Student: The target is a nuclear transport factor 2 family protein from Macrococcus: MSYVHLLAAWQHQDLEEVKSLIDENVIATLVHPDGLVSNLSYEGLVDFFHERFSRQQDWNFEIIYKTERDTQSIVIMKMTREDKDFNGVDSPSLSLLTFNMSEGVNKLIRAHFELGLNQ

The starting nanobody, numbered sequentially along its chain, is: QVQLQESGGGLVQAGGSLRLSCTTSGLTFDIVDMSWFRQAPGEEREFVGAISAESGRTDYADSVKGRFTISRDNAKNTFYLQMNSLKTEDTAVYYCAAIVREVGSRPRDKIYWGQGTQVTVSS

Predicted complex (target, then binder):
Amino acid sequence: MSYVHLLAAWQHQDLEEVKSLIDENVIATLVHPDGLVSNLSYEGLVDFFHERFSRQQDWNFEIIYKTERDTQSIVIMKMTREDKDFNGVDSPSLSLLTFNMSEGVNKLIRAHFELGLNQ
Amino acid sequence: QVQLQESGGGLVQAGGSLRLSCTTSGLTFDIVDMSWFRQAPGEEREFVGAISAESGRTDYADSVKGRFTISRDNAKNTFYLQMNSLKTEDTAVYYCAAIVREVGSRPRDKIYWGQGTQVTVSS
Repeated sequence: MSYVHLLAAWQHQDLEEVKSLIDENVIATLVHPDGLVSNLSYEGLVDFFHERFSRQQDWNFEIIYKTERDTQSIVIMKMTREDKDFNGVDSPSLSLLTFNMSEGVNKLIRAHFELGLNQ
Repeated sequence: QVQLQESGGGLVQAGGSLRLSCTTSGLTFDIVDMSWFRQAPGEEREFVGAISAESGRTDYADSVKGRFTISRDNAKNTFYLQMNSLKTEDTAVYYCAAIVREVGSRPRDKIYWGQGTQVTVSS
């Protein structure tokens, strides 16, 4: 499904490929570990990925739920990342991702991230 | 160990047909979502289509819709890409990809790729 392409780009930390998979009108919400909320547009979401890709690390995804609504695909997943040298595993984060699948378009149109989870 | 192996690529004339296979091992075939991608030289990797393990629904890129069909054969642990009415623009290395739940101390889903098979469509 459409989420596979984005996760592949994410796992490879390929920023240009990730950028190509985000709708320019995307709406993204980022809830920080301290509870502060950032609302991100396309450029802000690209900056989020750019910052996350600044280190070599292994991304681990756990798909919790997948569903579809009309022309949209929705994926909920937990994410962790490990330092290449196993210096530690970051606190888990939760992602809710919505893709537009209309007419073969596989673009991320909405994202919600919860960072700094205990488990 | 999870392995995906594409086969069936080759040289074909425009308007022709070709069937690619993605043979899998080391995974639970019945529960795996499968996707096909392609990449031409100097181009970004392009989504071609996917099949959902749960629903059996297929989804295709606009550039191939109506010409390409994805199917599966559970007895052979194999996914197929049937390519009809081929165009020179379909020339690329074709890859299959799957997301597989890894067994271990913590659950995680990993994306596995095949090595690719070349498809060349001559005019």

Tutor: All the structures and effects on binding discussed here are computed by a model, with none measured in a laboratory.

Student: What does Arg101Gly do in the nanobody's CDR3?

Tutor: It comes out behind in the prediction. Arg101 hydrogen-bonds to the backbone of target Ile63, and with glycine the model cannot place the nanobody reliably. Losing that bond and loosening the loop may both contribute.

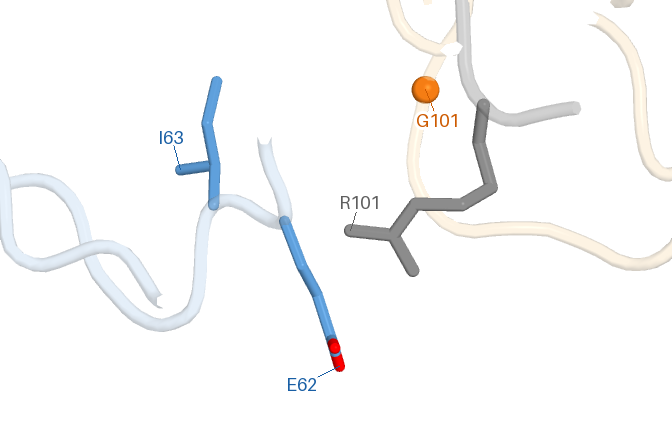
Arg101Gly overlaid on the parent's pose near Glu62 and Ile63, with the old side chain gray, the new residue orange and the target's residues blue. In every panel, a dashed line is a polar contact in that particular model; the text goes by what most predictions agree on, which may be fewer bonds.

Student: What about Asp33Trp in CDR1, with Arg106Trp, Arg108Ser and Asp109Tyr in CDR3?

Tutor: Predicted affinity decreases, and no dependable pose emerges. In the parent, Asp33 and Arg106 form salt bridges with target Lys66 and Glu82, while Arg108 and Asp109 hydrogen-bond to the target strand spanning Asn60 to Ile63. All four charges disappear together, so none can be singled out.

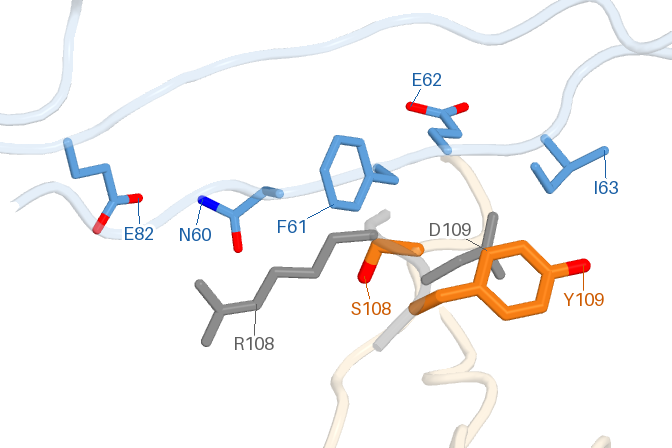
Asp109Tyr and Arg108Ser beside target Asn60, Phe61, Glu62, Ile63 and Glu82.

Student: And Asp59Asn in CDR2, with Pro107Arg, Asp109Met and Lys110Gln?

Tutor: This variant falls behind in the prediction, its placement uncertain. The parent's Asp59 only grazes target Met101, but Pro107 rests against target Glu62 and Lys110 hydrogen-bonds to target Asn60. Methionine cannot reproduce Asp109's side-chain bond to the backbone of target Ile63, which is one possible cause.

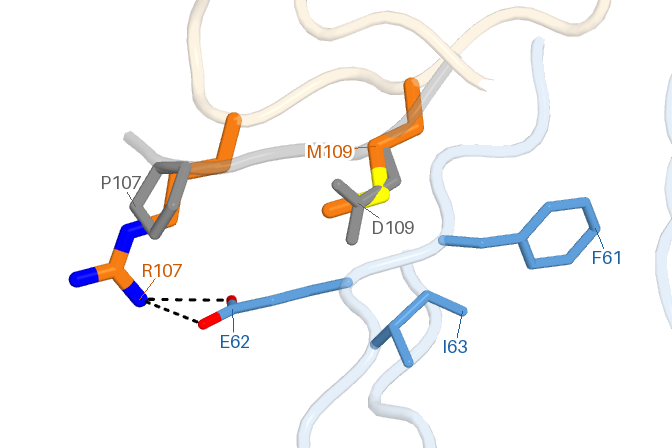
Asp109Met and Pro107Arg near target Phe61, Glu62 and Ile63.

Student: How do Asp33Ser, Pro107Val, Lys110Arg and Ile111Val fare?

Tutor: Predicted affinity increases, making this the new parent. Val107 keeps the contact with target Glu62. Val111 still packs against target Leu7 and Ala8, and adds a backbone hydrogen bond to Gln11 on that helix. In the framework, Glu46 meets target Gly104, and Asp62 stops pressing on the like-charged target Glu103.

These gains may outweigh losing position 33's bonds to target Tyr3 and Lys66 and position 110's bond to target Asn60, though no single edit can take the credit.

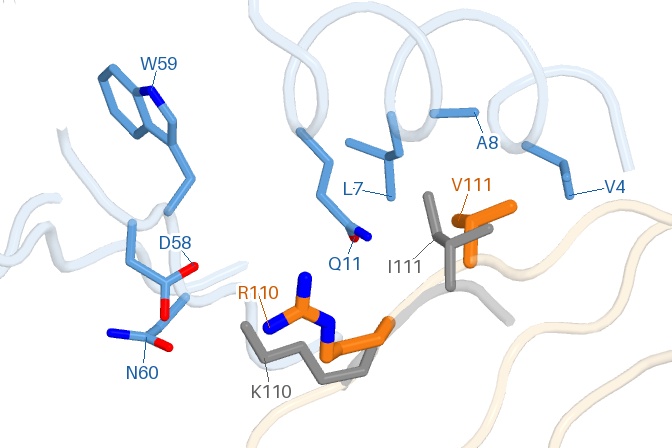
Ile111Val and Lys110Arg among target Val4, Leu7, Ala8, Gln11, Asp58, Trp59 and Asn60.

Student: What happens with Arg101Phe, Val107Pro, Arg108Glu and Arg110Ile?

Tutor: Predicted affinity decreases sharply, with no trustworthy pose. Phenylalanine cannot make Arg101's bond to target Ile63, and glutamate reverses the charge lying against target Asn60. With all three arginines gone, the loop may be a poorer match for the acidic target surface around Asp58 and Glu62.

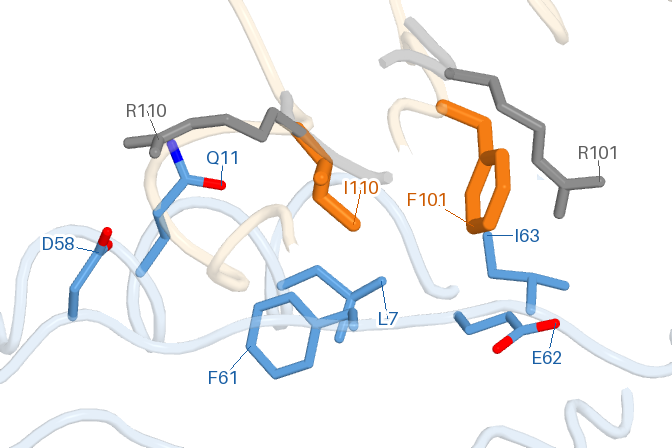
Arg101Phe and Arg110Ile overlaid on the parent's pose near target Leu7, Gln11, Asp58 and Phe61 to Ile63.

Student: And Ile99Leu alone, in CDR3?

Tutor: It comes out far ahead in the prediction and becomes the parent. Isoleucine packs against target Tyr3, Val4 and Ile63, whereas leucine keeps only Tyr3 and Ile63. The nanobody's Phe37 also loses target Val4, and its Val111 loses target Leu7. The contacts therefore don't explain the gain. Leucine branches farther from the backbone and may fit this hydrophobic patch with less strain.

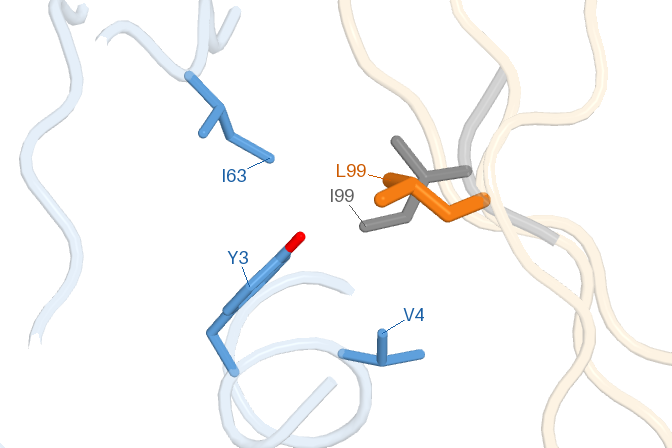
Ile99Leu beside target Tyr3, Val4 and Ile63.

Student: What does Ser33Glu do?

Tutor: Predicted affinity decreases. Glutamate forms a salt bridge with target Lys66, and framework Phe47 picks up target Ser2, but nanobody positions 33 and 50 both stop packing on target Met1. An exposed salt bridge competes with water and may not repay that loss.

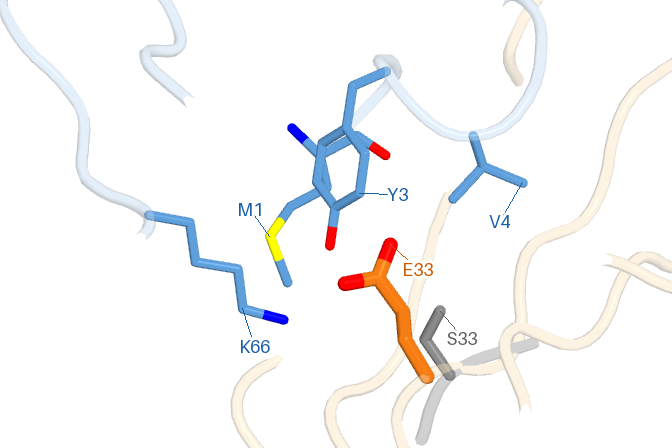
Ser33Glu near target Met1, Tyr3, Val4 and Lys66.

Student: How about Ser33Arg, Arg101Gln, Val107Ile and Arg108Ile?

Tutor: The prediction puts it far behind, without a settled pose. Ser33, which sits against target Met1, becomes a long cation near target Lys66. The arginines that meet target Ile63 and Asn60 also go. Repulsion or lost anchoring could each be responsible.

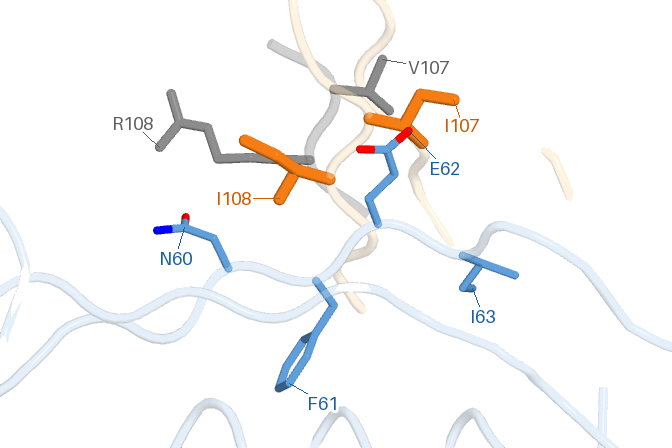
Val107Ile and Arg108Ile overlaid on the parent's pose along target Asn60 to Ile63.

Student: And Ser33Phe and Ser35Asn in CDR1, with Leu99Tyr and Arg110Glu?

Tutor: Predicted affinity decreases steeply, and the model finds no convincing placement. The parent's Ser35 and Arg110 only brush the target. Aromatic rings replacing Ser33 against target Met1, and Leu99 against target Tyr3 and Ile63, may crowd the interface, although neither edit is isolated.

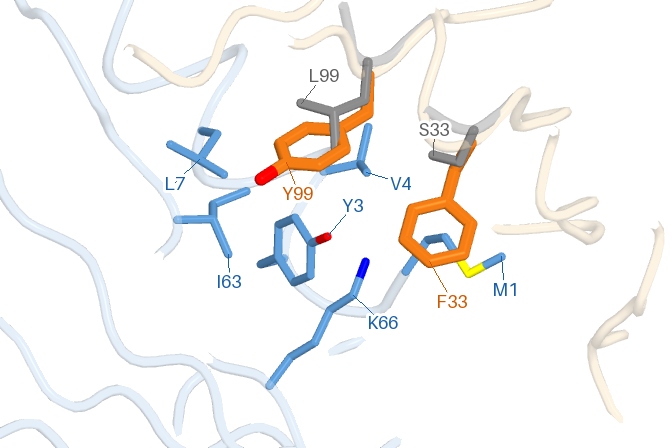
Leu99Tyr and Ser33Phe overlaid on the parent's pose near target Met1, Tyr3, Val4, Leu7, Ile63 and Lys66.

Student: What comes of Val32Glu in CDR1, with Arg101Ile, Arg106Tyr and Val107Gly?

Tutor: It lands far behind in the prediction, with its pose unresolved. Val32 lies at the edge of target Lys66, so glutamate might pair there. However, the variant gives up Arg101's bond to target Ile63, Arg106's bonds to target Thr80 and Glu82, and the valine that rests on target Glu62.

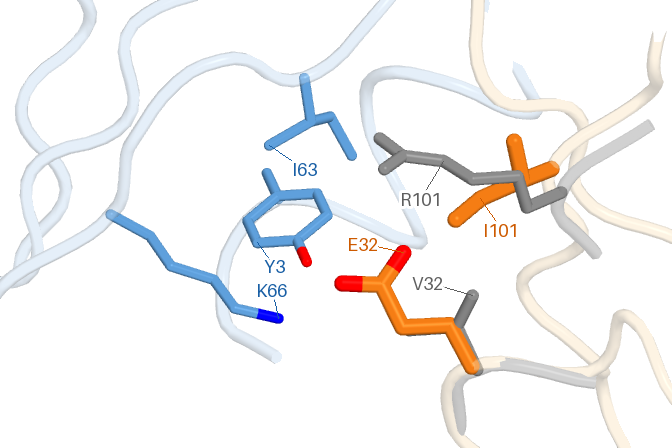
Val32Glu and Arg101Ile overlaid on the parent's pose near target Tyr3, Ile63 and Lys66.

Student: What about Arg108Asp by itself?

Tutor: Predicted affinity decreases greatly, and no reliable pose remains. In this parent, Arg108 simply lies against target Asn60. Aspartate may be too short to cover that residue, and it brings negative charge toward an already acidic strand.

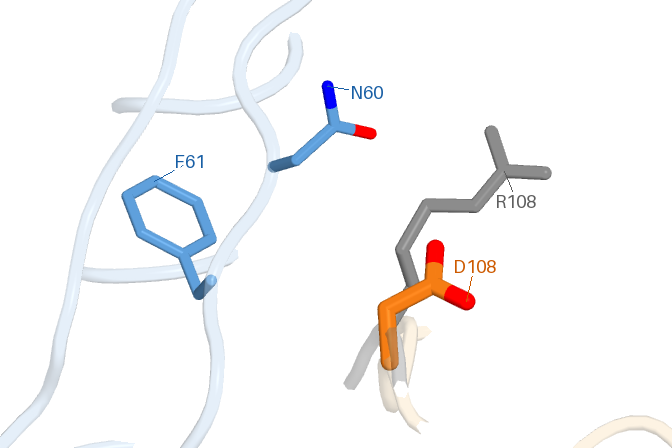
Arg108Asp overlaid on the parent's pose beside target Asn60 and Phe61.

Student: And Arg101Ile on its own?

Tutor: That comes out far behind in the prediction, with no clear docking position. Isoleucine's side chain cannot donate arginine's hydrogen bond to the backbone of target Ile63. Since glycine also loses here, arginine's reach and polar tip probably matter more than merely filling the space.

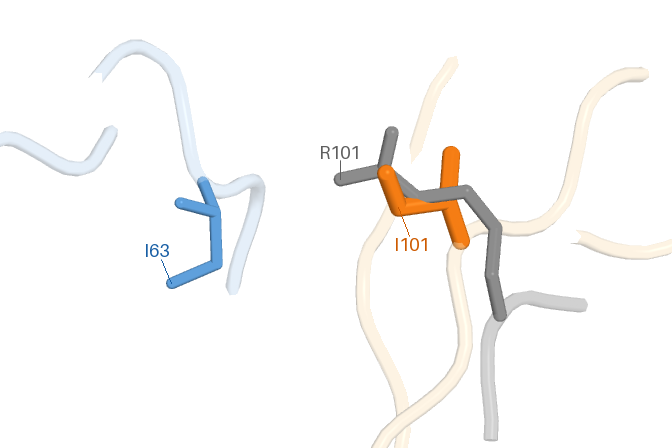
Arg101Ile beside target Ile63.

Student: What does Asp109Lys do?

Tutor: There is a large decrease in predicted affinity, and the pose becomes uncertain. Asp109 pairs backbone to backbone with target Phe61, and both packs against target Ile63 and hydrogen-bonds to its backbone. Lysine cannot accept that bond as a carboxylate does, so the loop may lose its alignment with the strand.

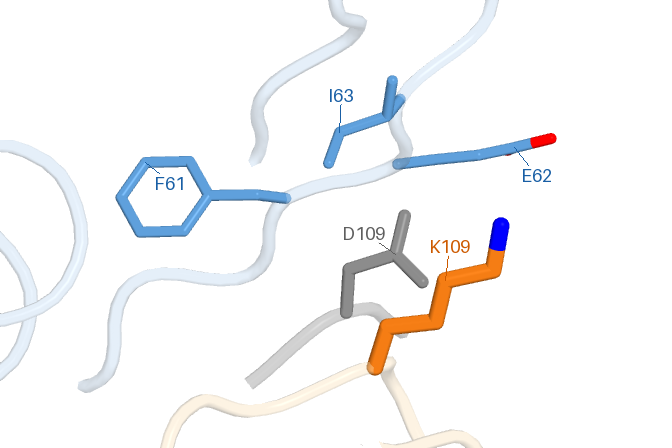
Asp109Lys overlaid on the parent's pose near target Phe61, Glu62 and Ile63.

Student: How do Ser33Thr, Ser52Asp in CDR2, Leu99Ile and Arg110Asn fare?

Tutor: Predicted affinity decreases, despite added contacts. Thr33 keeps target Met1, reaches target Val4 and hydrogen-bonds to target Tyr3. Asp52 gains a salt bridge with target Lys66, Ile99 regains target Val4, and Asn110 remains peripheral. Undoing the favorable leucine edit is a plausible cause, but the other edits may contribute.

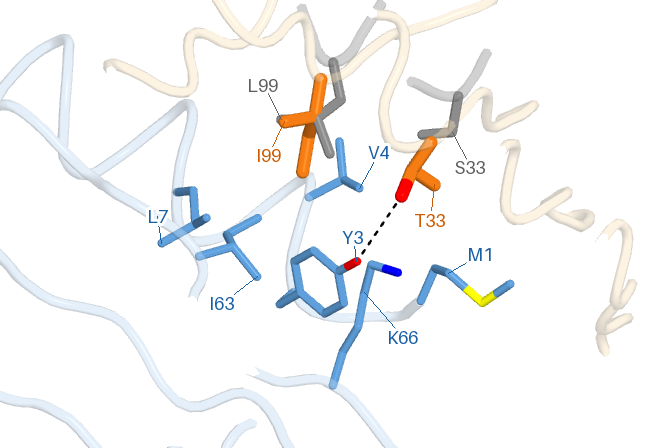
Leu99Ile and Ser33Thr among target Met1, Tyr3, Val4, Leu7, Ile63 and Lys66.

Student: And Ser33Val, Ser35Phe, Ala50Trp and Ser52Tyr?

Tutor: The variant trails far behind in the prediction and lacks a credible pose. The parent's Ser33, Ala50 and Ser52 cradle target Met1, with Ser35 just reaching target Val4. Enlarging all four may leave no room for the target's N-terminus.

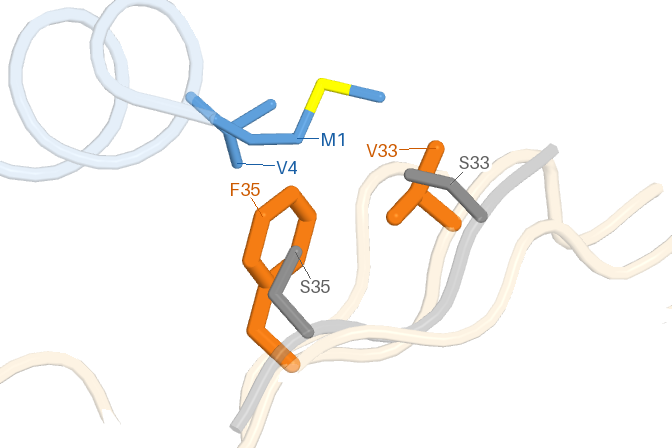
Ser35Phe and Ser33Val near target Met1 and Val4.

Student: What about Ile51Pro in CDR2?

Tutor: Predicted affinity decreases by a wide margin. Ile51 only skims target Met1, and proline makes no consistent contact. Meanwhile, the nanobody's Glu54 gains target Lys66 and its Val111 regains target Leu7, so the contacts hardly explain the loss. Proline lacks a backbone hydrogen-bond donor and may distort the strand supporting CDR2.

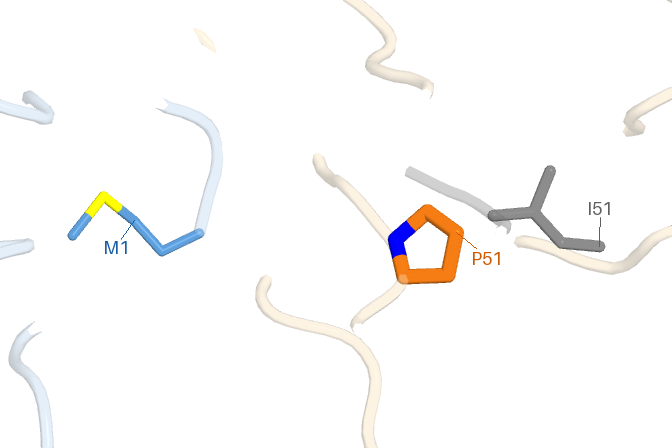
Ile51Pro beside target Met1.

Student: Which design is best overall?

Tutor: The one carrying Asp33Ser, Ile99Leu, Pro107Val, Lys110Arg and Ile111Val. It comes out far ahead of the start in the prediction, with moderate confidence in its modelled interface: QVQLQESGGGLVQAGGSLRLSCTTSGLTFDIVSMSWFRQAPGEEREFVGAISAESGRTDYADSVKGRFTISRDNAKNTFYLQMNSLKTEDTAVYYCAALVREVGSRVRDRVYWGQGTQVTVSS

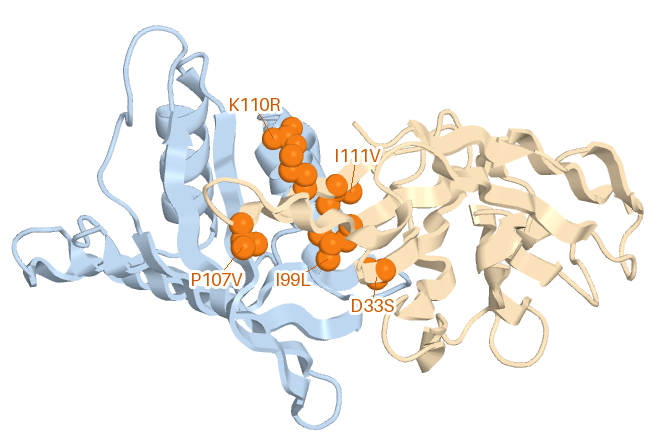
The final complex, with the target pale blue, the nanobody pale orange and side chains that differ from the start as orange spheres.

Student: What does this target want from a binder?

Tutor: The predictions favor a CDR3 that follows the target strand from Asn60 to Ile63 with well-placed polar groups. Nanobody Arg101 and Asp109 bond to that strand's backbone, and Arg108 covers target Asn60. Each single replacement tried at these positions loses ground. Arg106 reaches target Thr80 and Glu82, though its role is never isolated.

The modelled hydrophobic contacts favor leucine at nanobody position 99, against target Tyr3 and Ile63, and accommodate valines at 107 and 111. Framework Phe37, Arg45 and Trp113 rest on the target's N-terminal helix, while Glu46 and Phe47 meet the region around target Gly104. Small side chains at nanobody positions 33, 50 and 52 appear to suit target Met1.

The predictions argue against crowding that methionine, reversing the charge at nanobody position 108 or 109, placing proline at 51, and trading close packing for a salt bridge to target Lys66.